# Nanobody swaps against general odorant-binding protein 99a

The target is general odorant-binding protein 99a from Sciaroidea: MKYFIFTVLLAAMVYTDHDHWQIQTAENLQSYREVCVAEHGITPEQIAKYKSWNFPDDDKTHSYINCIFKKMGLFDDATGFNVDHLVLQLGQNQNKDEVKAKIEKCAEKNENNDSPAVWTYRGMKCFIGENLPLVQTSLKKSS

The starting nanobody, numbered sequentially along its chain, is: DVQLVESGGGLVQPGGSLRLSCAASESISSSDDMAWYRQGPGEQRELVAVIFSSGLQVYADSVKGRFTISRDNAKNMVYLLMSNLRPEDTAVYYCNREGKEPWGQGTQVTVSS

Here is the predicted structure of the unmutated complex.
């Protein structure tokens, strides 16, 4: 009886602790940008491009975007894009079903077995190409 | 409506040093990136150095090892210490918040023998 109860409690605790994700703030993103810039050796020229929503198709940019998406809890290298988190993050004050449809167009499977960085980058380019206003609105700093 | 006033420029010989200062009219947000840009005669404005709120510093390759950016949020100041100056460093230097308007008047740095 006591042994079975402990096993059930451990399983419940693991399940409830599995998804402690919350919508990421502009302050969270600022912290992740700093870490990812340092981790991937991002230059001032690249920083200026990224601030203007220009993400060139190169290896450092791929790794940077992958770093950001992972820190935001929107991507995992093994399982890919987290559609539920993306819908919550990008669909704030929007119709969630409409946002989900837009997200699913871009949250592709890794059919070509690309590196996680390339996989993340393709999805990001699709998101900003299809949904730039939603992305910009979801990441605005508080006044 | 943050106004930025650059100062500390001047005429120096190659190999010389200058310290640029940037005074903000209001508190700089602790989450803002602050930067120094420069614009040479007939050139586009280019990013020279960035300092993040955490104190992380990032430099253009052309100035790495010679320039040091710093910030003092309590005084609403940003600095650029420039050493071992070269003629190609001649430019109007601008302090800026995240690459956004408004820009200050800048401060002229001229490196000439």

All structures and binding changes here are computer predictions, not laboratory measurements.

## Step 1: serine 54 to isoleucine

The binder's Ser54 sits in CDR2, and its contacts are unknown because the starting design has no reliable pose. Is isoleucine predicted to improve, impair or maintain binding?

It likely impairs binding. The pose remains uncertain, so no contact explains the drop.

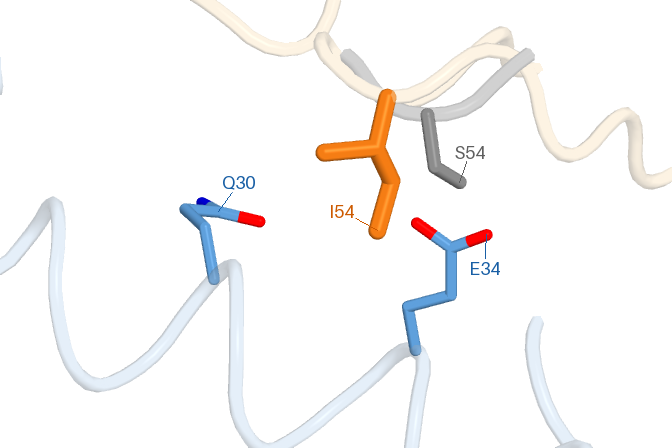
Serine 54 to isoleucine near the target's Gln30 and Glu34, with the old side chain gray, the new one orange and target residues blue. Each close-up shows one of several predicted models, with close polar atoms joined by dashes; the text counts only contacts that most of the models share.

## Step 2: phenylalanine 52 to tyrosine

The binder's Phe52, also in CDR2, has no known partners either. Does adding a hydroxyl to its ring make the modelled binder stick better?

No, predicted binding is worse. Without a dependable pose, the cause stays open.

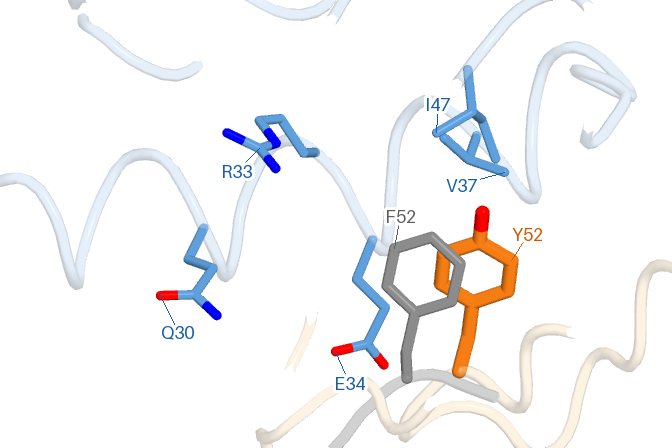
Phenylalanine 52 to tyrosine, with the target's Gln30, Arg33, Glu34, Val37 and Ile47.

## Step 3: leucine 56 to phenylalanine

Leu56 is another CDR2 residue whose place on the target is unsettled. Is an aromatic ring here likely to make the binder stickier?

No, it is likely less sticky, and there is still no trustworthy interface to interpret.

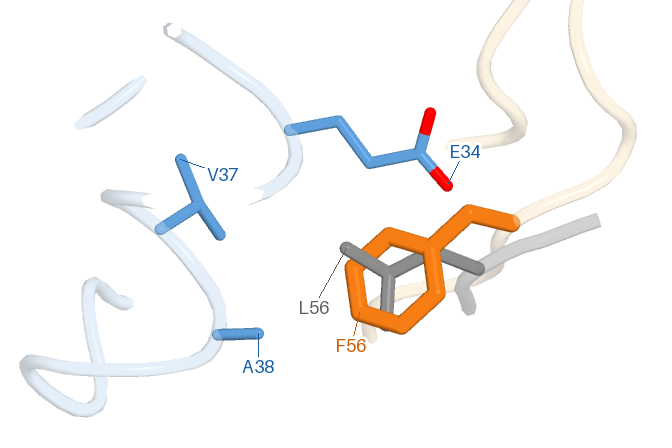
Leucine 56 to phenylalanine, with the target's Glu34, Val37 and Ala38.

## Step 4: phenylalanine 52 to asparagine, serine 54 to arginine

These swaps make CDR2 more polar at two positions with no established contacts. Do they weaken predicted binding?

Yes, they do. The pose stays unresolved, and neither swap can be singled out. The starting design remains the current lead.

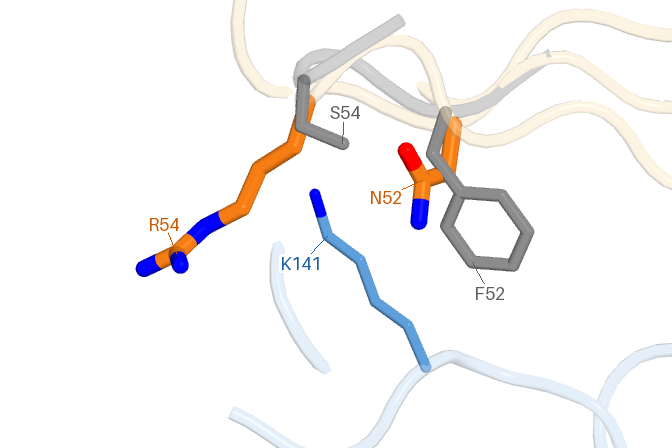
Phenylalanine 52 to asparagine and serine 54 to arginine, with the target's Lys141.

## Step 5: aspartate 33 to glutamate

The binder's Asp33, in CDR1, has no assignable partner. Does lengthening it by one carbon leave predicted binding unchanged?

No, it goes up, and this design becomes the current lead. A credible pose appears, with Glu33 forming a salt bridge to Lys51 on a target helix. The charge is the same as before, so extra reach probably makes the difference.

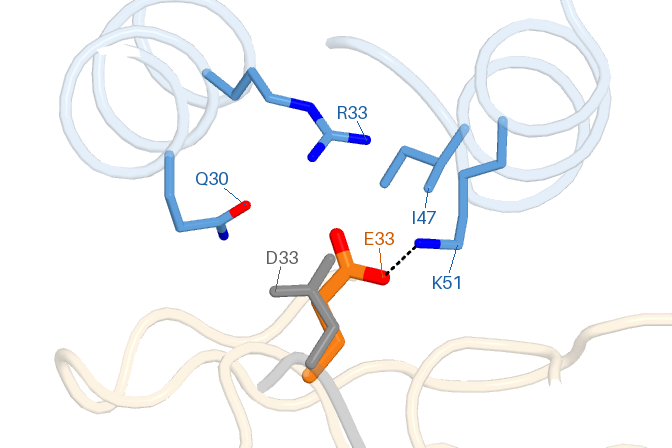
Aspartate 33 to glutamate, with the target's Gln30, Arg33, Ile47 and Lys51.

## Step 6: glutamate 101 to aspartate

The binder's Glu101, in CDR3, makes no lasting contact with the target. Should shortening it improve, impair or maintain modelled binding?

It likely maintains binding. Asp101 also stays clear of the target, which may be why length matters little here. The swap is not kept.

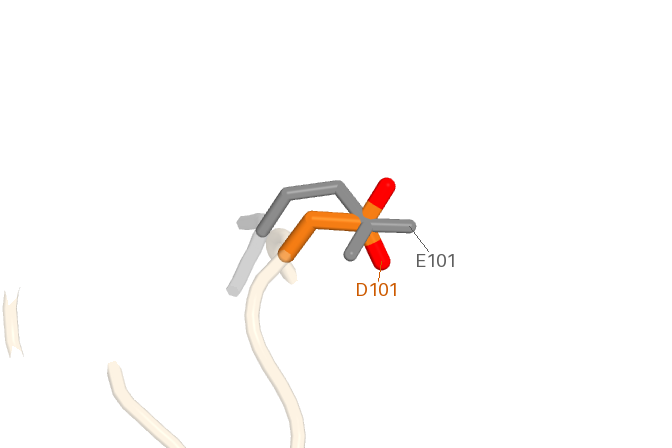
Glutamate 101 to aspartate, with no target residue near enough to draw.

## Step 7: valine 58 to aspartate

The binder's Val58, in CDR2, rests against the target's Thr43, Pro44 and Ile47, where a loop meets a helix. Is aspartate expected to give a better hold?

No, predicted binding is much worse, and the pose becomes unreliable. A charge against this largely nonpolar patch would probably shed its water without finding a partner in return.

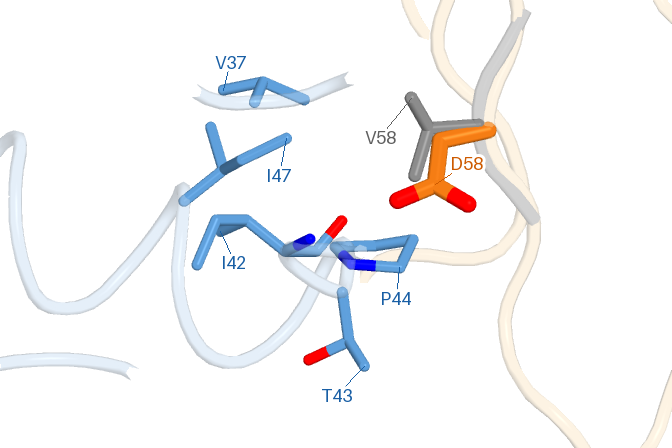
Valine 58 to aspartate, overlaid on the earlier pose with the target's Val37, Ile42, Thr43, Pro44 and Ile47.

## Step 8: serine 54 to leucine

In the current lead, Ser54 hydrogen-bonds to the target's Glu34. Is leucine likely to make the binder stickier?

Yes, it is likely stickier, and the swap joins the current lead. Leu54 lies against Glu34 and bonds to it through the backbone, as the binder's Gly55 and Leu56 now do too. The binder's framework Leu47 also reaches the target's Ala48.

Leucine probably covers the carbon stem of Glu34 while the backbone serves its polar needs. Isoleucine may have fared differently because it branches nearer the backbone, or because it was tried without the binder's Glu33.

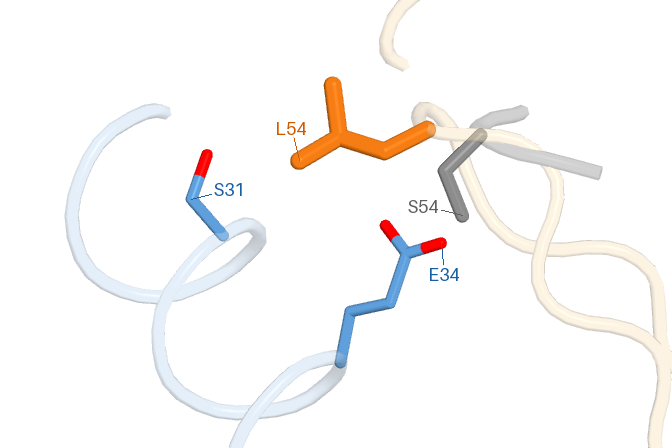
Serine 54 to leucine, with the target's Ser31 and Glu34.

## Step 9: aspartate 32 to isoleucine, serine 53 to aspartate

The binder's Asp32, in CDR1, forms a salt bridge with the target's Lys141, while its CDR2 Ser53 hydrogen-bonds to the target's Glu34. Do these swaps weaken modelled binding?

Yes, sharply. Ile32 touches the target's Gln30 and Lys141 but cannot form a salt bridge, and Asp53 bonds to Gln30 instead of Glu34. The lost charge pair, repulsion between Asp53 and Glu34, or both could be responsible.

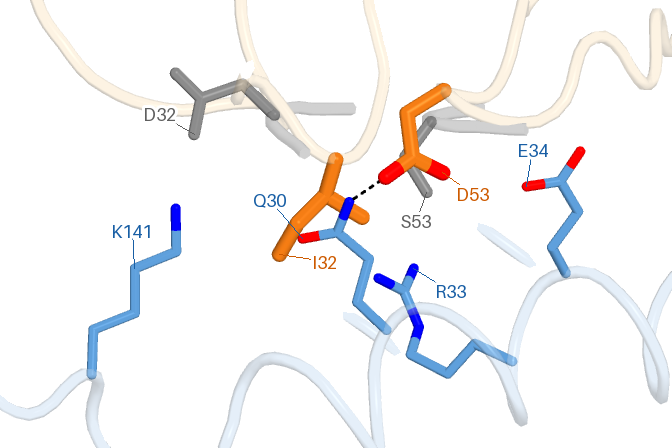
Aspartate 32 to isoleucine and serine 53 to aspartate, with the target's Gln30, Arg33, Glu34 and Lys141.

## Step 10: phenylalanine 52 to leucine, leucine 56 to asparagine

The binder's Phe52 covers the target's Glu34, Val37 and Ile47. Its Leu56 lies on Glu34, Val37 and Ala38, with a backbone bond to Glu34. Do the swaps leave predicted binding unchanged?

No, it falls a long way. Leu52 no longer reaches Val37, and Asn56 offers only a hydrogen bond to Glu34. Despite some new packing elsewhere, uncovering the target's Val37 and Ala38 is a plausible cost, though the swaps' shares cannot be separated.

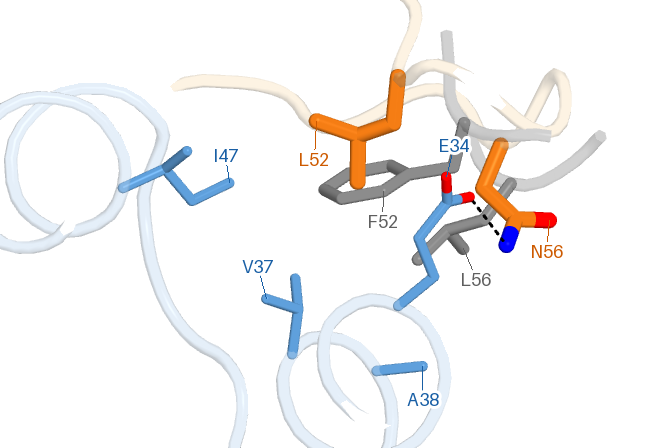
Phenylalanine 52 to leucine and leucine 56 to asparagine, with the target's Glu34, Val37, Ala38 and Ile47.

## Step 11: leucine 56 to isoleucine, tyrosine 59 to tryptophan

In CDR2, Leu56 sits on the target's Glu34, Val37 and Ala38, while Tyr59 only grazes the target's Pro44. Will this pair improve, impair or maintain predicted binding?

It likely impairs binding severely, leaving no dependable pose. Isoleucine's altered branching or tryptophan's bulk might disturb the fit, but there are no contacts to tell which.

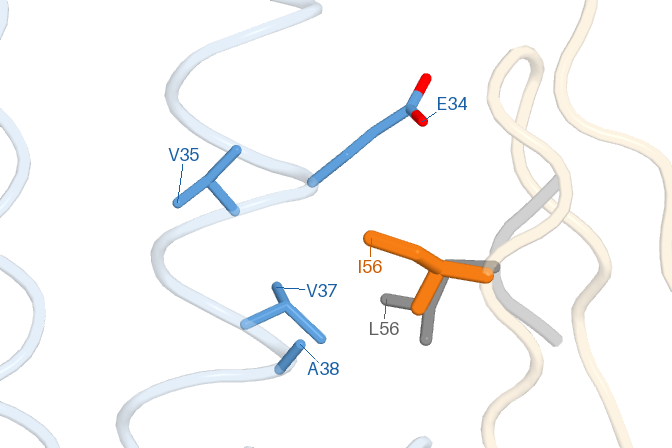
Leucine 56 to isoleucine, with the target's Glu34, Val35, Val37 and Ala38.

## Step 12: serine 53 to proline, glycine 99 to phenylalanine

The binder's Ser53 hydrogen-bonds to the target's Glu34, and its Gly99, in CDR3, just brushes the target's Lys51. Does this pair make the modelled binder stick better?

Yes, much better, and both swaps enter the current lead. Pro53 settles against the target's Gln30, while Phe99 spreads over the target's Ile47, Ala48 and Lys51. The binder's Val50, Phe52 and Leu54 gain contacts with the target's Pro44, Arg33 and Ser31, respectively, although the binder's Leu47 loses some packing.

The aromatic ring may cover nonpolar surface that glycine left bare, and proline may stiffen CDR2. Neither is tested alone, so the credit belongs to the pair.

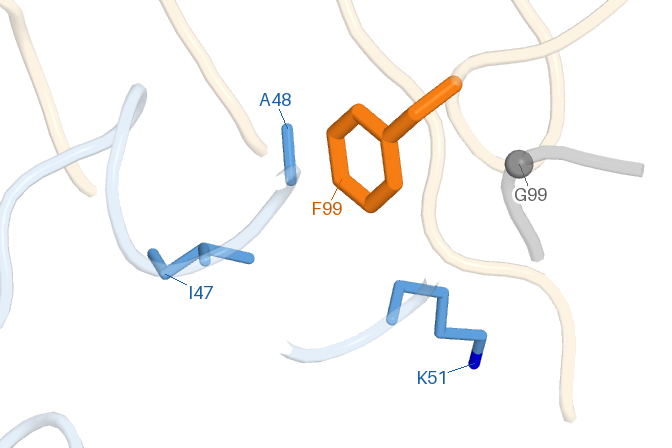
Glycine 99 to phenylalanine, with the target's Ile47, Ala48 and Lys51.

## Step 13: leucine 54 to tryptophan

The binder's Leu54 now touches the target's Ser31 and Glu34, with a backbone bond to the latter. Is tryptophan likely to be stickier?

No, it is likely far less sticky. Trp54 keeps those contacts and adds the target's Gln30, but the binder's Phe52 loses the target's Arg33. The large ring may shift the loop, though the contacts hardly explain so steep a fall.

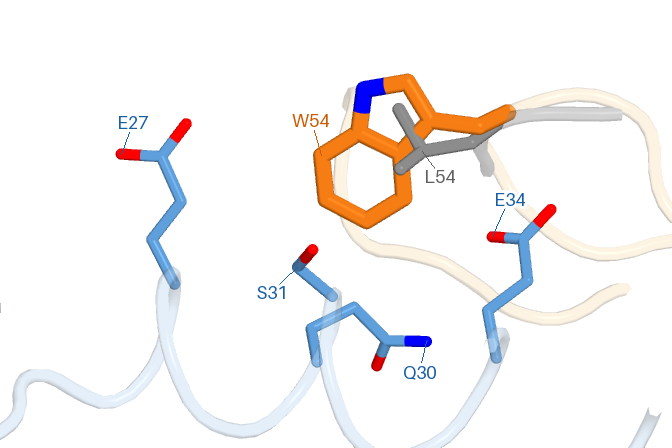
Leucine 54 to tryptophan, with the target's Glu27, Gln30, Ser31 and Glu34.

## Step 14: phenylalanine 52 to tyrosine, leucine 56 to methionine

The binder's Phe52 nestles among the target's Arg33, Glu34, Val37 and Ile47, and its Leu56 covers Glu34, Val37 and Ala38. Do these swaps weaken predicted binding?

Yes, greatly. Met56 keeps leucine's partners, but Tyr52 retains only Glu34, and the binder's Glu98 loses its salt bridge to the target's Lys51. The hydroxyl may sit poorly near the nonpolar Val37 and Ile47, although this step does not isolate it.

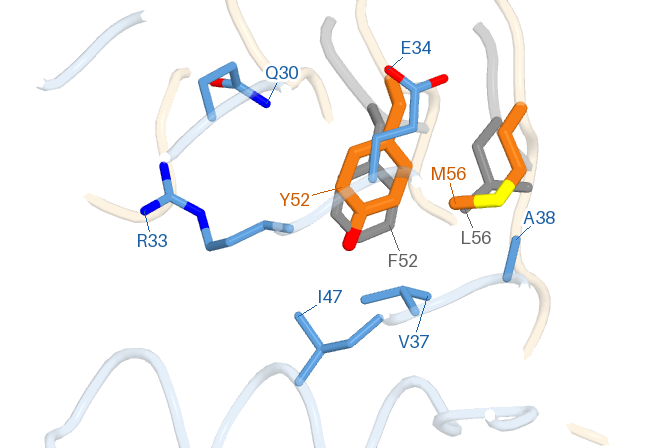
Phenylalanine 52 to tyrosine and leucine 56 to methionine, with the target's Gln30, Arg33, Glu34, Val37, Ala38 and Ile47.

## Step 15: phenylalanine 99 to tryptophan

The binder's Phe99 lies across the target's Ile47, Ala48 and Lys51. Does a larger ring leave modelled binding unchanged?

No, it drops steeply. Trp99 misses Ala48, and CDR2 loses its packing against the target's Ser31, Arg33 and Pro44. The extra bulk probably keeps the binder from seating as closely.

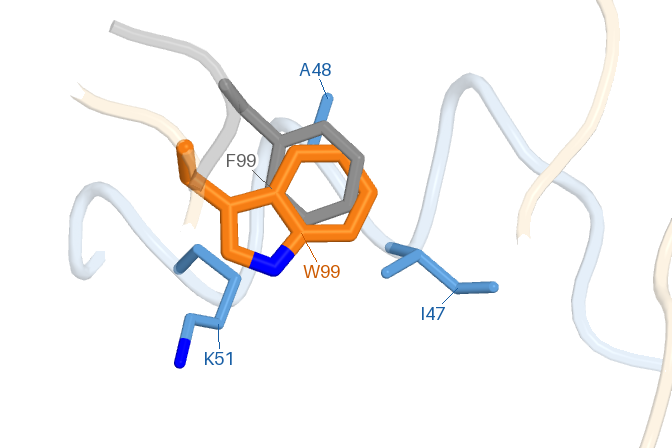
Phenylalanine 99 to tryptophan, with the target's Ile47, Ala48 and Lys51.

## Step 16: glutamate 33 to arginine

The binder's Glu33 forms salt bridges with the target's Arg33 and Lys51 and a hydrogen bond with its Gln30. Is arginine predicted to improve, impair or maintain binding?

It likely impairs binding badly, and no reliable pose survives. A positive charge between positive target residues probably turns attraction into repulsion.

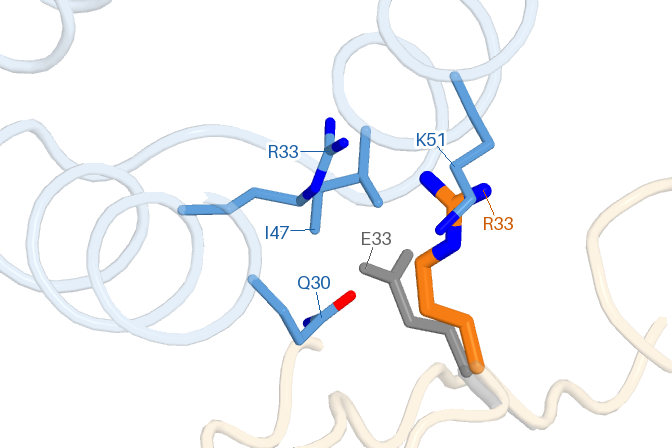
Glutamate 33 to arginine, overlaid on the earlier pose with the target's Gln30, Arg33, Ile47 and Lys51.

## Step 17: proline 53 to asparagine, leucine 56 to proline

The binder's Pro53 leans on the target's Gln30, and its Leu56 on the target's Glu34, Val37 and Ala38. Is this pair expected to help it stick?

No, predicted binding is worse. Asn53 merely skims Glu34, and Pro56 touches Glu34 alone. CDR1 finds new partners, including a salt bridge from its Asp32 to the target's Lys51, but these apparently do not offset the thinner CDR2 packing. Either swap could contribute.

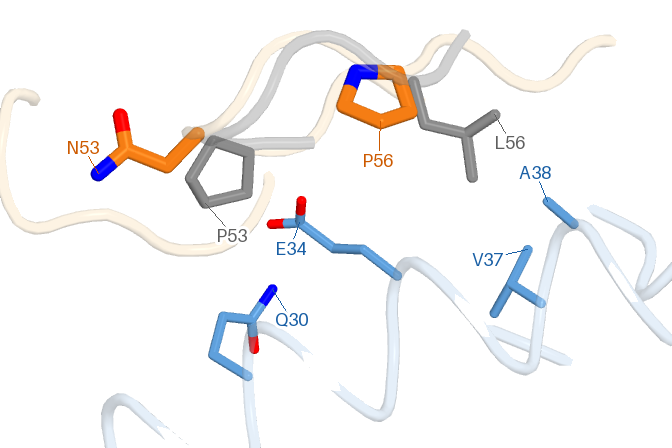
Proline 53 to asparagine and leucine 56 to proline, with the target's Gln30, Glu34, Val37 and Ala38.

## Step 18: leucine 56 to methionine

The binder's Leu56 again starts against the target's Glu34, Val37 and Ala38. Is methionine alone likely to be stickier?

No, it is likely less sticky. Met56 touches the same residues, so the contacts do not explain the loss, though a more flexible chain may cost more to hold still. The drop is smaller than in step 14, suggesting that Tyr52 adds a penalty of its own there.

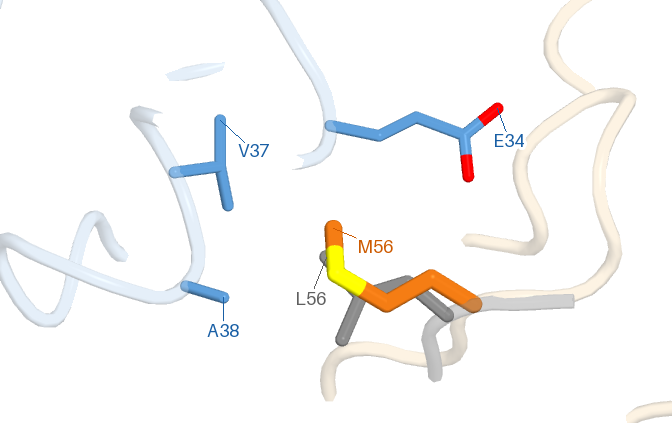
Leucine 56 to methionine, with the target's Glu34, Val37 and Ala38.

## The best design and what the target wants

The best design comes from step 12 and carries aspartate 33 to glutamate, serine 53 to proline, serine 54 to leucine and glycine 99 to phenylalanine. It has a confidently modelled interface and is predicted to bind far better than the start.

Its sequence is: DVQLVESGGGLVQPGGSLRLSCAASESISSSDEMAWYRQGPGEQRELVAVIFPLGLQVYADSVKGRFTISRDNAKNMVYLLMSNLRPEDTAVYYCNREFKEPWGQGTQVTVSS

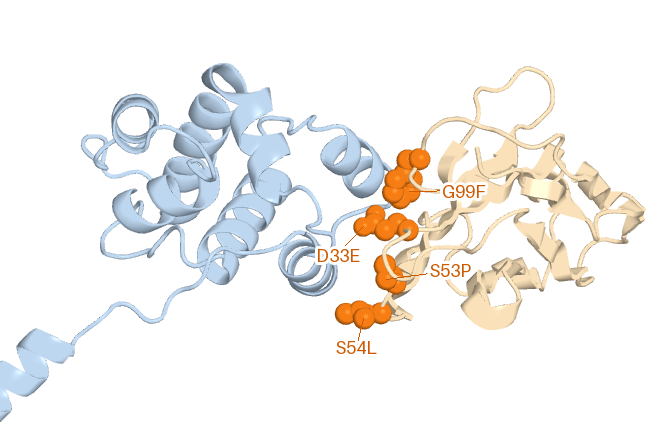
The whole final complex, with the target pale blue, the binder pale orange and the side chains that differ from the start as orange spheres.

The predictions favor negative charge facing the target's Arg33 and Lys51. Glutamate at binder position 33 reaches both, and the binder's Glu98 also pairs with Lys51.

Around those charges, they favor closely fitted nonpolar side chains. On the helix running from the target's Gln30 to Ala38, the binder's Pro53 meets Gln30, its Leu54 covers Ser31 and Glu34, and its Leu56 covers Glu34, Val37 and Ala38. The binder's Phe52 spans that helix and the target's Ile47. On the neighboring helix, the binder's Leu47, Val50 and Val58 gather around the target's Pro44, while its Phe99 covers Ile47, Ala48 and Lys51.

On the binder, the predictions argue against a shorter acid or a positive charge at 33, aspartate at 58, and tryptophan at 54 or 99. No design replacing Phe52 or Leu56 matches the lead it comes from, though many of those carry a second swap. The modelled surface rewards the right reach and shape, and a larger or merely similar side chain is often a poorer fit.